# An antibody interface on an SMI1-KNR4 protein

The surface that this antibody covered combined a short, largely hydrophobic helix with neighbouring loops and strands, where aromatic side chains lay among polar groups. It belonged to our target, an SMI1-KNR4 cell-wall protein from Burkholderiales.

Target sequence: MYDDLLPLKTPEKLLGNLKPVDAADLRRKHADLPDDYVSFLSRIGAGTIGRSQYSLYTGLVEPGFVYGDVPPQLAGVLLFGDDFQGFNAGFRTKTWEVVEIDPLDRRVHVAAPSFEAFIRNTIKNLL

The binder was an antibody Fv, with a heavy chain (HC) and a light chain (LC).

Starting design: VH: DVQLVESGGGLVQPGGSRKLSCAASGFSISPFSMHWVRQAPEMGLEWVAYISYDGSKKYYGDTVKGRFTISRDNPKNTLFLQMTSLRSEDTAMYYCARNISLFDWGNLPMAYWGQGTSVTVSS VL: NIMLTQSPSSLAVSAGERVTMSCKSTQSLYDSEYNNTALAWYQQKPGQSPKLLIYWASTRRSGVPDRFTGSGSGTDFTLTINSVQPEDLAVYYCHQMYLGWTFGGGTKLEIK

A model of the two together, with the target as the first chain:
Amino acid sequence: MYDDLLPLKTPEKLLGNLKPVDAADLRRKHADLPDDYVSFLSRIGAGTIGRSQYSLYTGLVEPGFVYGDVPPQLAGVLLFGDDFQGFNAGFRTKTWEVVEIDPLDRRVHVAAPSFEAFIRNTIKNLL
Amino acid sequence: DVQLVESGGGLVQPGGSRKLSCAASGFSISPFSMHWVRQAPEMGLEWVAYISYDGSKKYYGDTVKGRFTISRDNPKNTLFLQMTSLRSEDTAMYYCARNISLFDWGNLPMAYWGQGTSVTVSS
Amino acid sequence: NIMLTQSPSSLAVSAGERVTMSCKSTQSLYDSEYNNTALAWYQQKPGQSPKLLIYWASTRRSGVPDRFTGSGSGTDFTLTINSVQPEDLAVYYCHQMYLGWTFGGGTKLEIK
């Protein structure tokens, strides 16, 4: 999975600053993580994409750790990254679809059906 | 909705002490590294202090090192600046500021600022 | 410590004119770990707190008008305002966040 992205991990390429994360550490915190998310973090890595155009965390972050008060629309959401402009992305853990959170009003919209779909579209738009 | 509100300023004698507070609302400070920045009357901006999101790293500007201490109380969503041995040149508006994104990824700029609290050091 | 020198210290232009201001660093601000340049530009209008305009030398913050452009690399940086508006009256500061945190002395922009 993601072998076609390995050419982008060379120095100064889009994914060159990403550092692999231990898959066992990820699953210890959240046993039911999607395989496409774990594979990306373990094979490609976490950190900054491109010229700091997207931030992938080394694991999932609780919304309350970022937002303080967690409104009902964020129940069951776990965050995996942001665009350095205040837009967090994460999983709706009921379905594991990818959502994005508007920083102004905390509205949630579905951004992709899966992490792989999300991250490949993000990479495509940055090339 | 994101707000930073500084308080605790005022008039203080040289050699005195003062503790500034920065209360955050609309977000949790816990994942964000934060700063104090000051501006003397009719002068430019001077960076004062930094504290990492987890509190493990603290850095100070040369003009305040040894006299000022930055701290955070994440459960209370509050940043502090303890000032001691105050001098007339410490007279300034003091701003707290939050980095644009969480953790310390990517040489992050300060994107959210309070309105400031004024400290006047005068005899 | 990294020092930043801004020039000019002040200038006055007519609305609609193009403005260029300079920030020079005593050492390179490029960070190979993150592949970015640790230079930001702030605007401070009279009586207000600073507002972030540009970071990583050329990345415009969301909501900043496109007449503001950051450019440069290494040690030499430029902020350009392509058609100055009356509301652009402010002091502009460059700021480095590579090794420590420092501000330049500022460039005061006045509108005739």

All structures and outcomes here came from computation, and none was measured in a laboratory. Numbering runs sequentially along each chain and follows no antibody scheme. Each trial edited the running best and was compared with it.

## The loops around the binding site

Let us begin in CDR-H1 with HC P31Y, which replaced a proline resting against F65 and V66 of the target's helix. The variant ranked far lower than the starting design. It could not be placed reliably on the target, perhaps because tyrosine was too bulky for the space, or because the loop needed proline's rigidity.

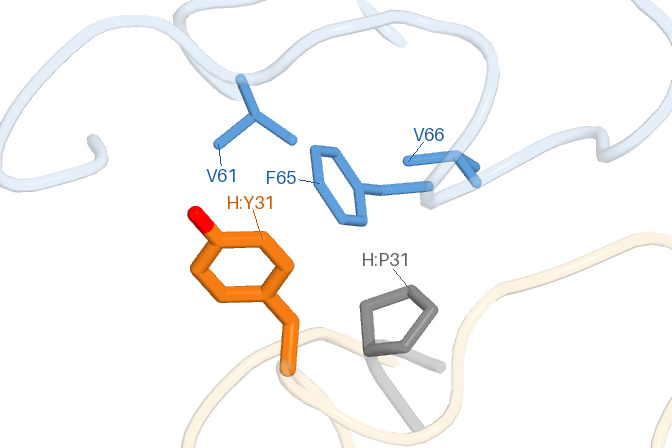
HC P31Y is shown beside target V61, F65 and V66, with the old side chain gray, the new one orange and target residues blue. Dashes in these pictures mark polar contacts in a single prediction; the text follows the consensus of the predictions, so the two can differ.

Over in CDR-L1, LC N36P changed an asparagine that hydrogen-bonded to target S52. This edit was predicted to be very harmful, and no dependable model of the complex emerged. Proline has no polar side chain and restricts the backbone, so it may have cost both the bond and the loop's shape.

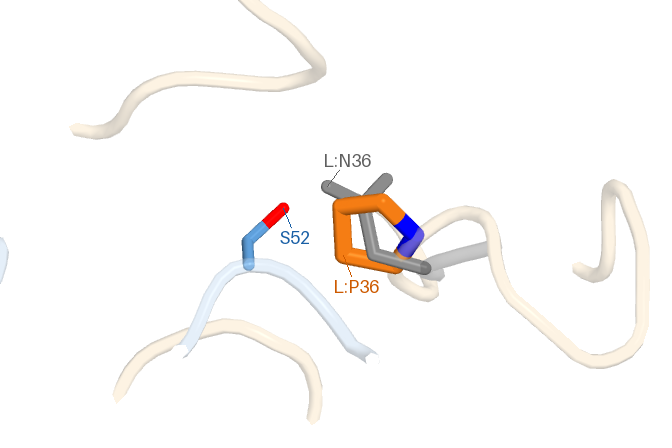
LC N36P is shown with target S52.

In the same loop, LC S32M replaced a serine that only grazed target N17. The ranking hardly moved, and the starting design remained the running best. Methionine found no lasting contact, suggesting that this position lay at the margin of the site.

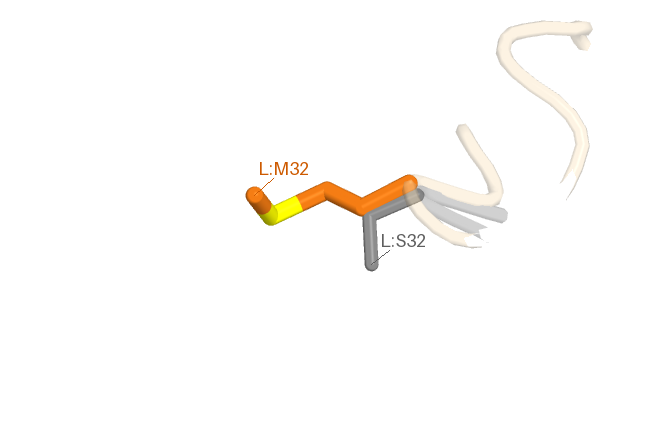
LC S32M is shown with no target residue near enough to draw.

HC F27W enlarged a CDR-H1 ring that lightly brushed target V66, Y67 and G68. The edit was predicted to be harmless but no improvement, and was set aside. Tryptophan merely skimmed target V66, Y67 and R106, so its extra surface probably went unused.

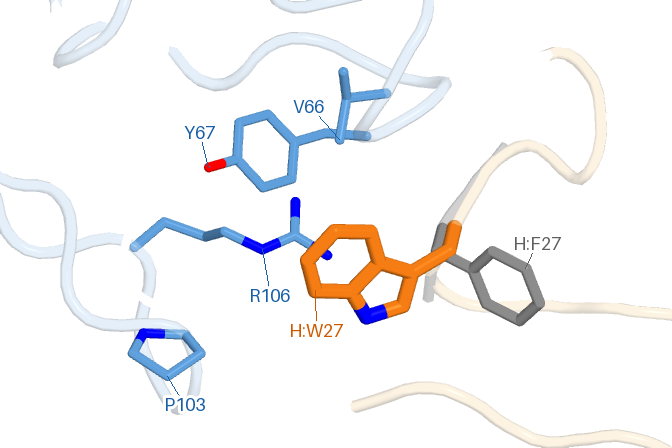
HC F27W appears among target V66, Y67, P103 and R106.

Next came LC R60H in CDR-L2, where arginine made glancing contact with target Q85. The variant was predicted to bind about as well as the running best, so arginine stayed. Histidine formed a backbone hydrogen bond to target Q85, but such a bond requires no particular side chain, and it apparently added little.

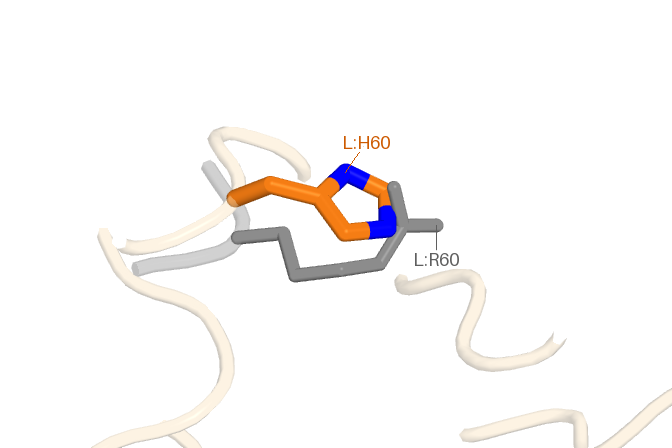
LC R60H appears alone, with no target residue within drawing distance.

HC S28G took us back to the helix. The serine hydrogen-bonded to the backbone of target F65, while its own backbone paired with that of target V66. The glycine variant was expected to be a far weaker binder, and its placement was uncertain. Removing the side chain may have loosened a stretch of loop that needed to line up with the helix.

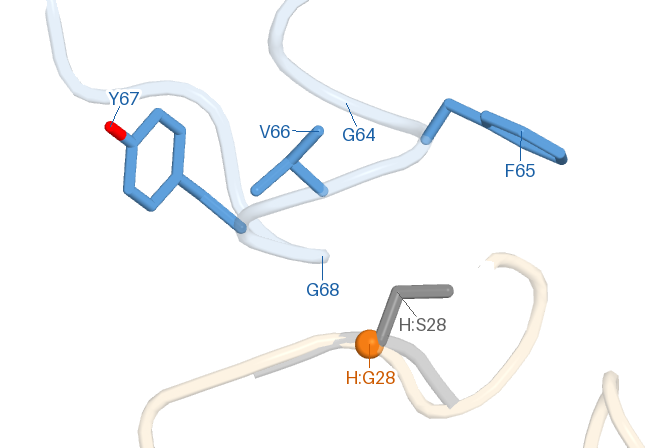
HC S28G is shown along target residues G64 to G68.

LC N35G removed a CDR-L1 side chain at the fringe of target N17, G50 and R51. It was expected neither to help nor to hurt, and was not kept. Glycine made the same faint contacts, which suggested that the asparagine side chain had contributed little.

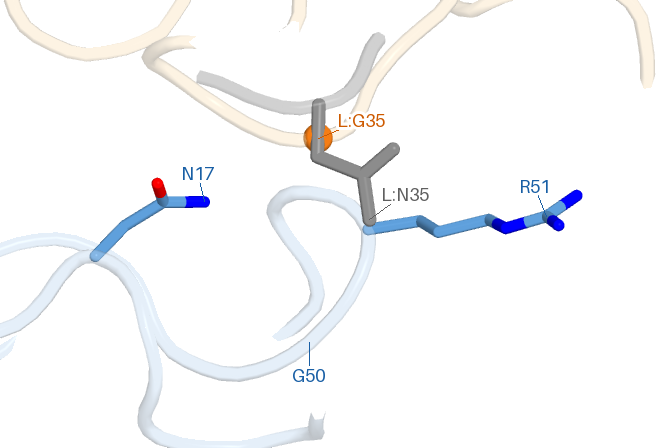
LC N35G is shown near target N17, G50 and R51.

## CDR-H3 and its neighbouring loops

Now consider HC L108M, at a CDR-H3 leucine that leaned on target F84. This design ranked far higher and became the running best. Methionine lay against the same ring, so the contacts alone did not explain the gain. One possibility is that its flexible, unbranched chain fitted the space more easily than leucine's forked end.

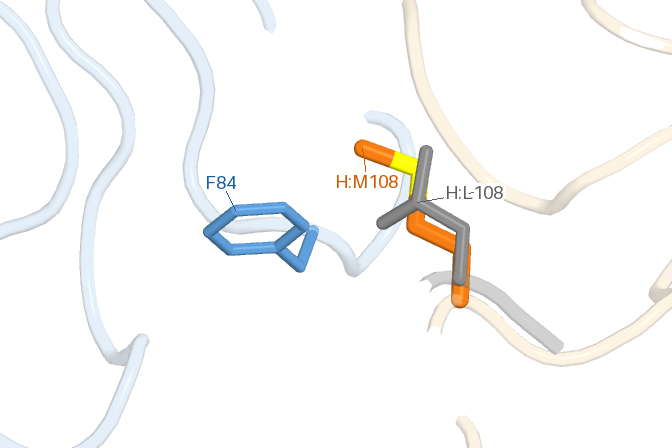
HC L108M is shown beside target F84.

With that methionine in place, a trial combined HC S28M and HC F103I. The serine still paired with the backbone of target V66, and the phenylalanine nestled against target Y57, V61 and F65. The pair was predicted to bind much worse, and the complex could not be modelled with confidence. Isoleucine may have filled the aromatic patch poorly, or methionine may have disturbed CDR-H1; the trial could not separate the two.

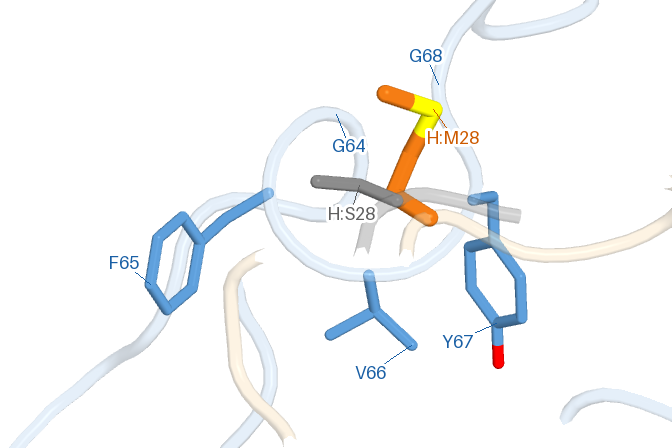
HC S28M appears alongside target residues G64 to G68.

Another pairing joined HC S33G with LC S62L. The HC serine had no persistent target contact, while the LC serine, in CDR-L2, lay against target Q85 and made a backbone hydrogen bond to it. Together the edits were predicted to be helpful, and both entered the running best. Leucine preserved those contacts and also reached target F87, although HC M108 eased away from target F84. The added hydrophobic contact was a plausible cause, but neither edit was tested alone.

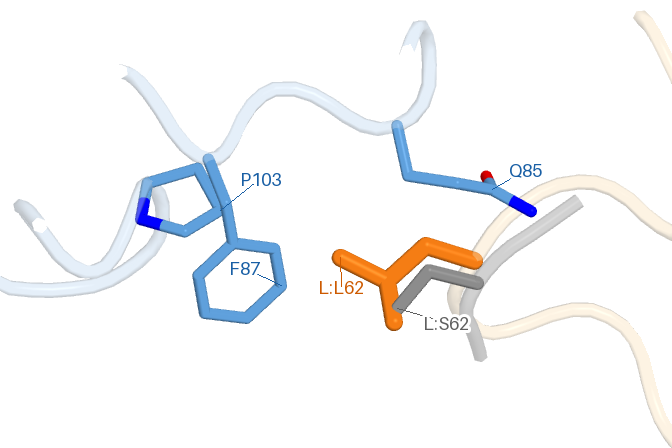
LC S62L is shown with target Q85, F87 and P103.

HC I100F then came with LC S32I. The HC isoleucine sat against target F84, and the LC serine still only brushed target N17. This combination was expected to hurt badly, and it yielded no trustworthy bound structure. Since LC position 32 had tolerated methionine, crowding by the new ring seemed the likelier cause, though the LC isoleucine could also have contributed.

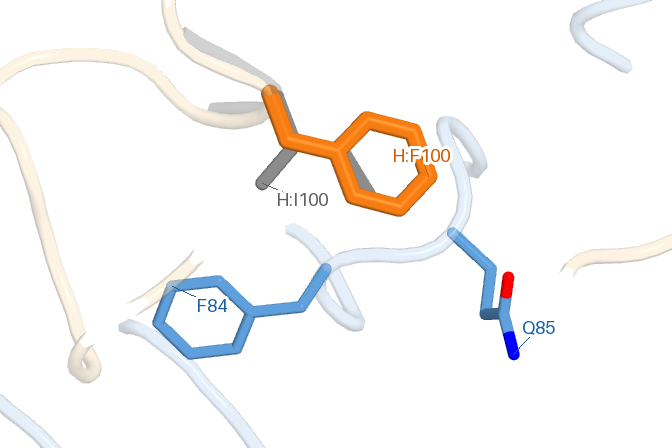
HC I100F is laid onto the earlier design's pose, beside target F84 and Q85.

What about HC M108F, at the methionine that now scarcely reached target F84? It ranked far lower than the running best. The new ring did press against target F84, and HC W105 gained contact with target L56 and Y57. However, HC L102 lost target V66, HC F103 lost target V61, and HC W105 lost a hydrogen bond it had been making to target S55. The rigid ring seemed to win its contact by displacing the rest of CDR-H3.

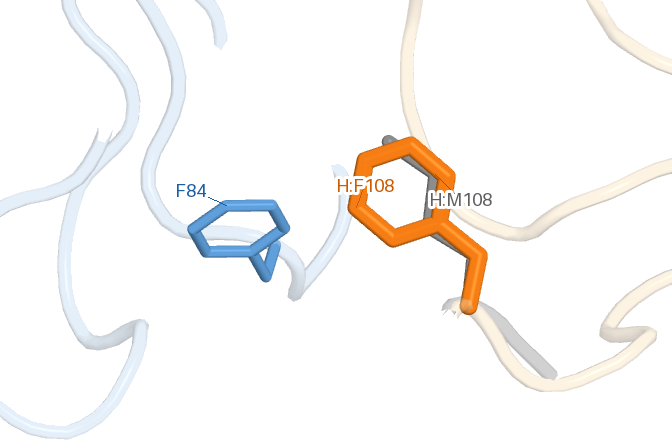
HC M108F is shown next to target F84.

HC L102P was tried together with HC M108L. The first replaced a leucine lying on target Y57 and V66; the second restored the original residue where methionine grazed target F84. The result was expected to be a much weaker binder, and both edits were dropped. Proline only skimmed target Y57 and D82, while the restored leucine met target F84. HC W105 gained contact with target L56, Y57 and T58 but lost its bond to S55. HC F103 parted from target V61, and LC N35 lost a bond to the backbone of target G50. Proline may have distorted the loop, but the trial also undid an earlier gain, so either edit could have been responsible.

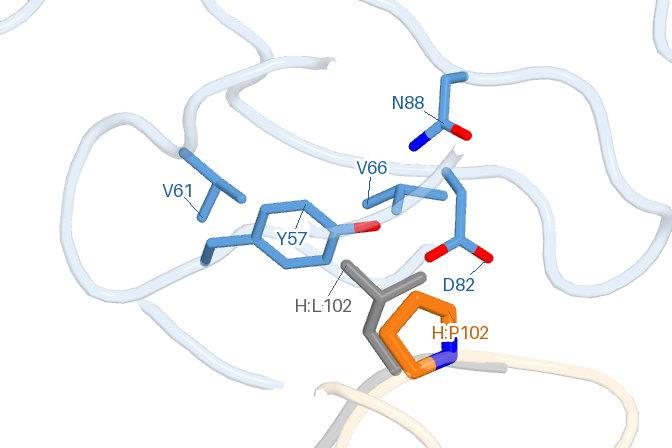
HC L102P appears among target Y57, V61, V66, D82 and N88.

## The polar groups around target F84

LC Y55Q altered a framework tyrosine that hydrogen-bonded to target Q85 and to the backbone of target F84. The variant was predicted to bind better and took over as the running best. Glutamine kept only the bond to target F84. Elsewhere, HC M108 settled back onto that residue, LC N36 gained contact with target R51, and LC Y34 switched its backbone bond from target S52 to N17. HC L102 lost target V66, and LC N35 lost its bond to target G50. The slimmer side chain may have let the antibody seat itself more comfortably, although no single contact explained the result.

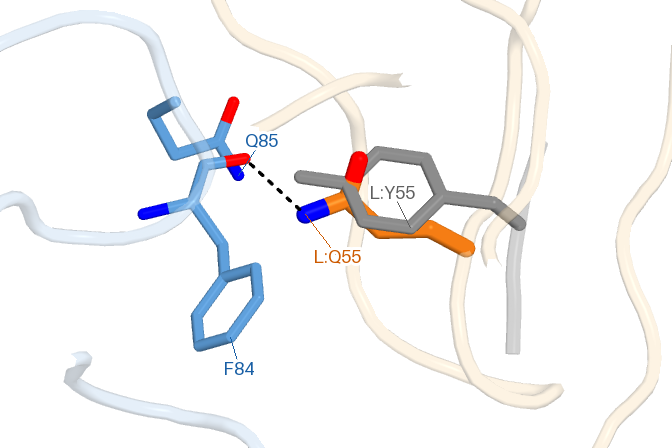
LC Y55Q is shown with target F84 and Q85.

HC I100L and HC S101V changed adjacent residues that both rested on target F84; the serine also hydrogen-bonded to target D82. These edits were predicted to be strongly harmful, and the running best stood. Both new side chains still met target F84, but the bond to D82 was gone. HC W105 lost its hold on target T48 and S55, and LC W56 lost a bond to the backbone of target S52. In exchange, HC L102 regained target V66 and LC E33 made a backbone bond to target N17. Leaving an aspartate without its hydroxyl partner was probably costly, though the changed branching at HC position 100 may also have mattered.

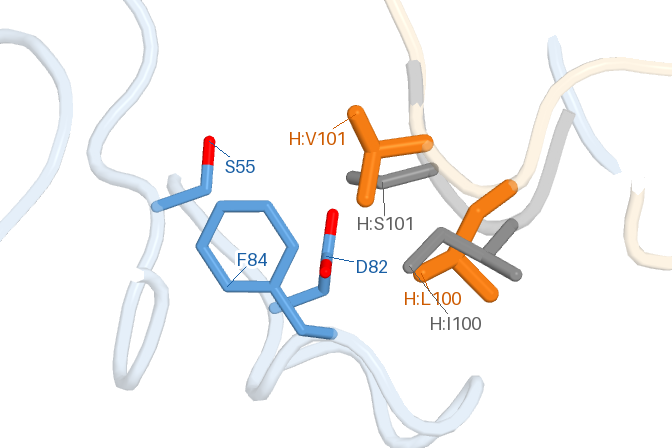
HC I100L and HC S101V are shown with target S55, D82 and F84.

## The interface as a whole

The overall best design carried HC S33G, HC L108M, LC Y55Q and LC S62L. It ranked far higher than the start, and its interface was predicted with confidence.

Final design: VH: DVQLVESGGGLVQPGGSRKLSCAASGFSISPFGMHWVRQAPEMGLEWVAYISYDGSKKYYGDTVKGRFTISRDNPKNTLFLQMTSLRSEDTAMYYCARNISLFDWGNMPMAYWGQGTSVTVSS VL: NIMLTQSPSSLAVSAGERVTMSCKSTQSLYDSEYNNTALAWYQQKPGQSPKLLIQWASTRRLGVPDRFTGSGSGTDFTLTINSVQPEDLAVYYCHQMYLGWTFGGGTKLEIK

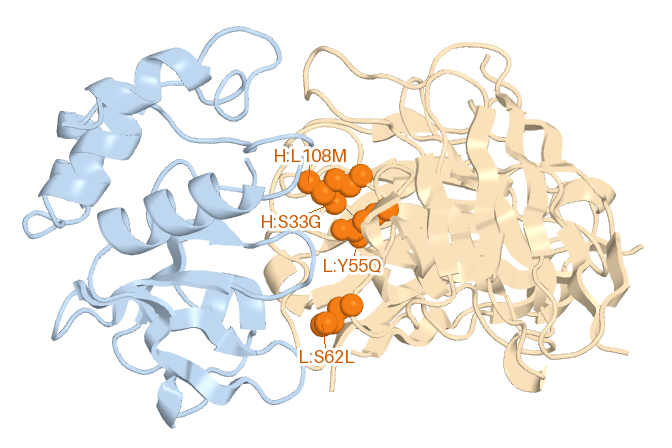
The final complex is shown with the target pale blue, the binder pale orange and the side chains that differ from the start as orange spheres.

So what did this target want? At its helix, the predictions favored compact residues at HC S28 and HC P31, with HC S30 and HC F32 also covering target F65 and V66. In CDR-H3, the best design retained hydrophobic HC L102 and aromatic HC F103 against target Y57, although both were edited only in pairs. HC W105, never edited, reached target G47, T48 and S55.

Around target F84, the predictions favored flexible side chains: methionine at HC 108 and glutamine at LC 55. They also favored keeping HC I100 together with HC S101, whose hydroxyl suited target D82, and keeping polar LC N36 opposite target S52. Leucine at LC 62, reaching target F87, was favored in company with glycine at HC 33.

Single edits at lightly touching HC 27 and LC 32, 35 and 60 made little predicted difference. The changes to avoid, by these predictions, were new aromatic bulk against the helix or target F84, new prolines in contacting loops, and loss of the small polar side chains that faced the helix, D82 and S52 on the target.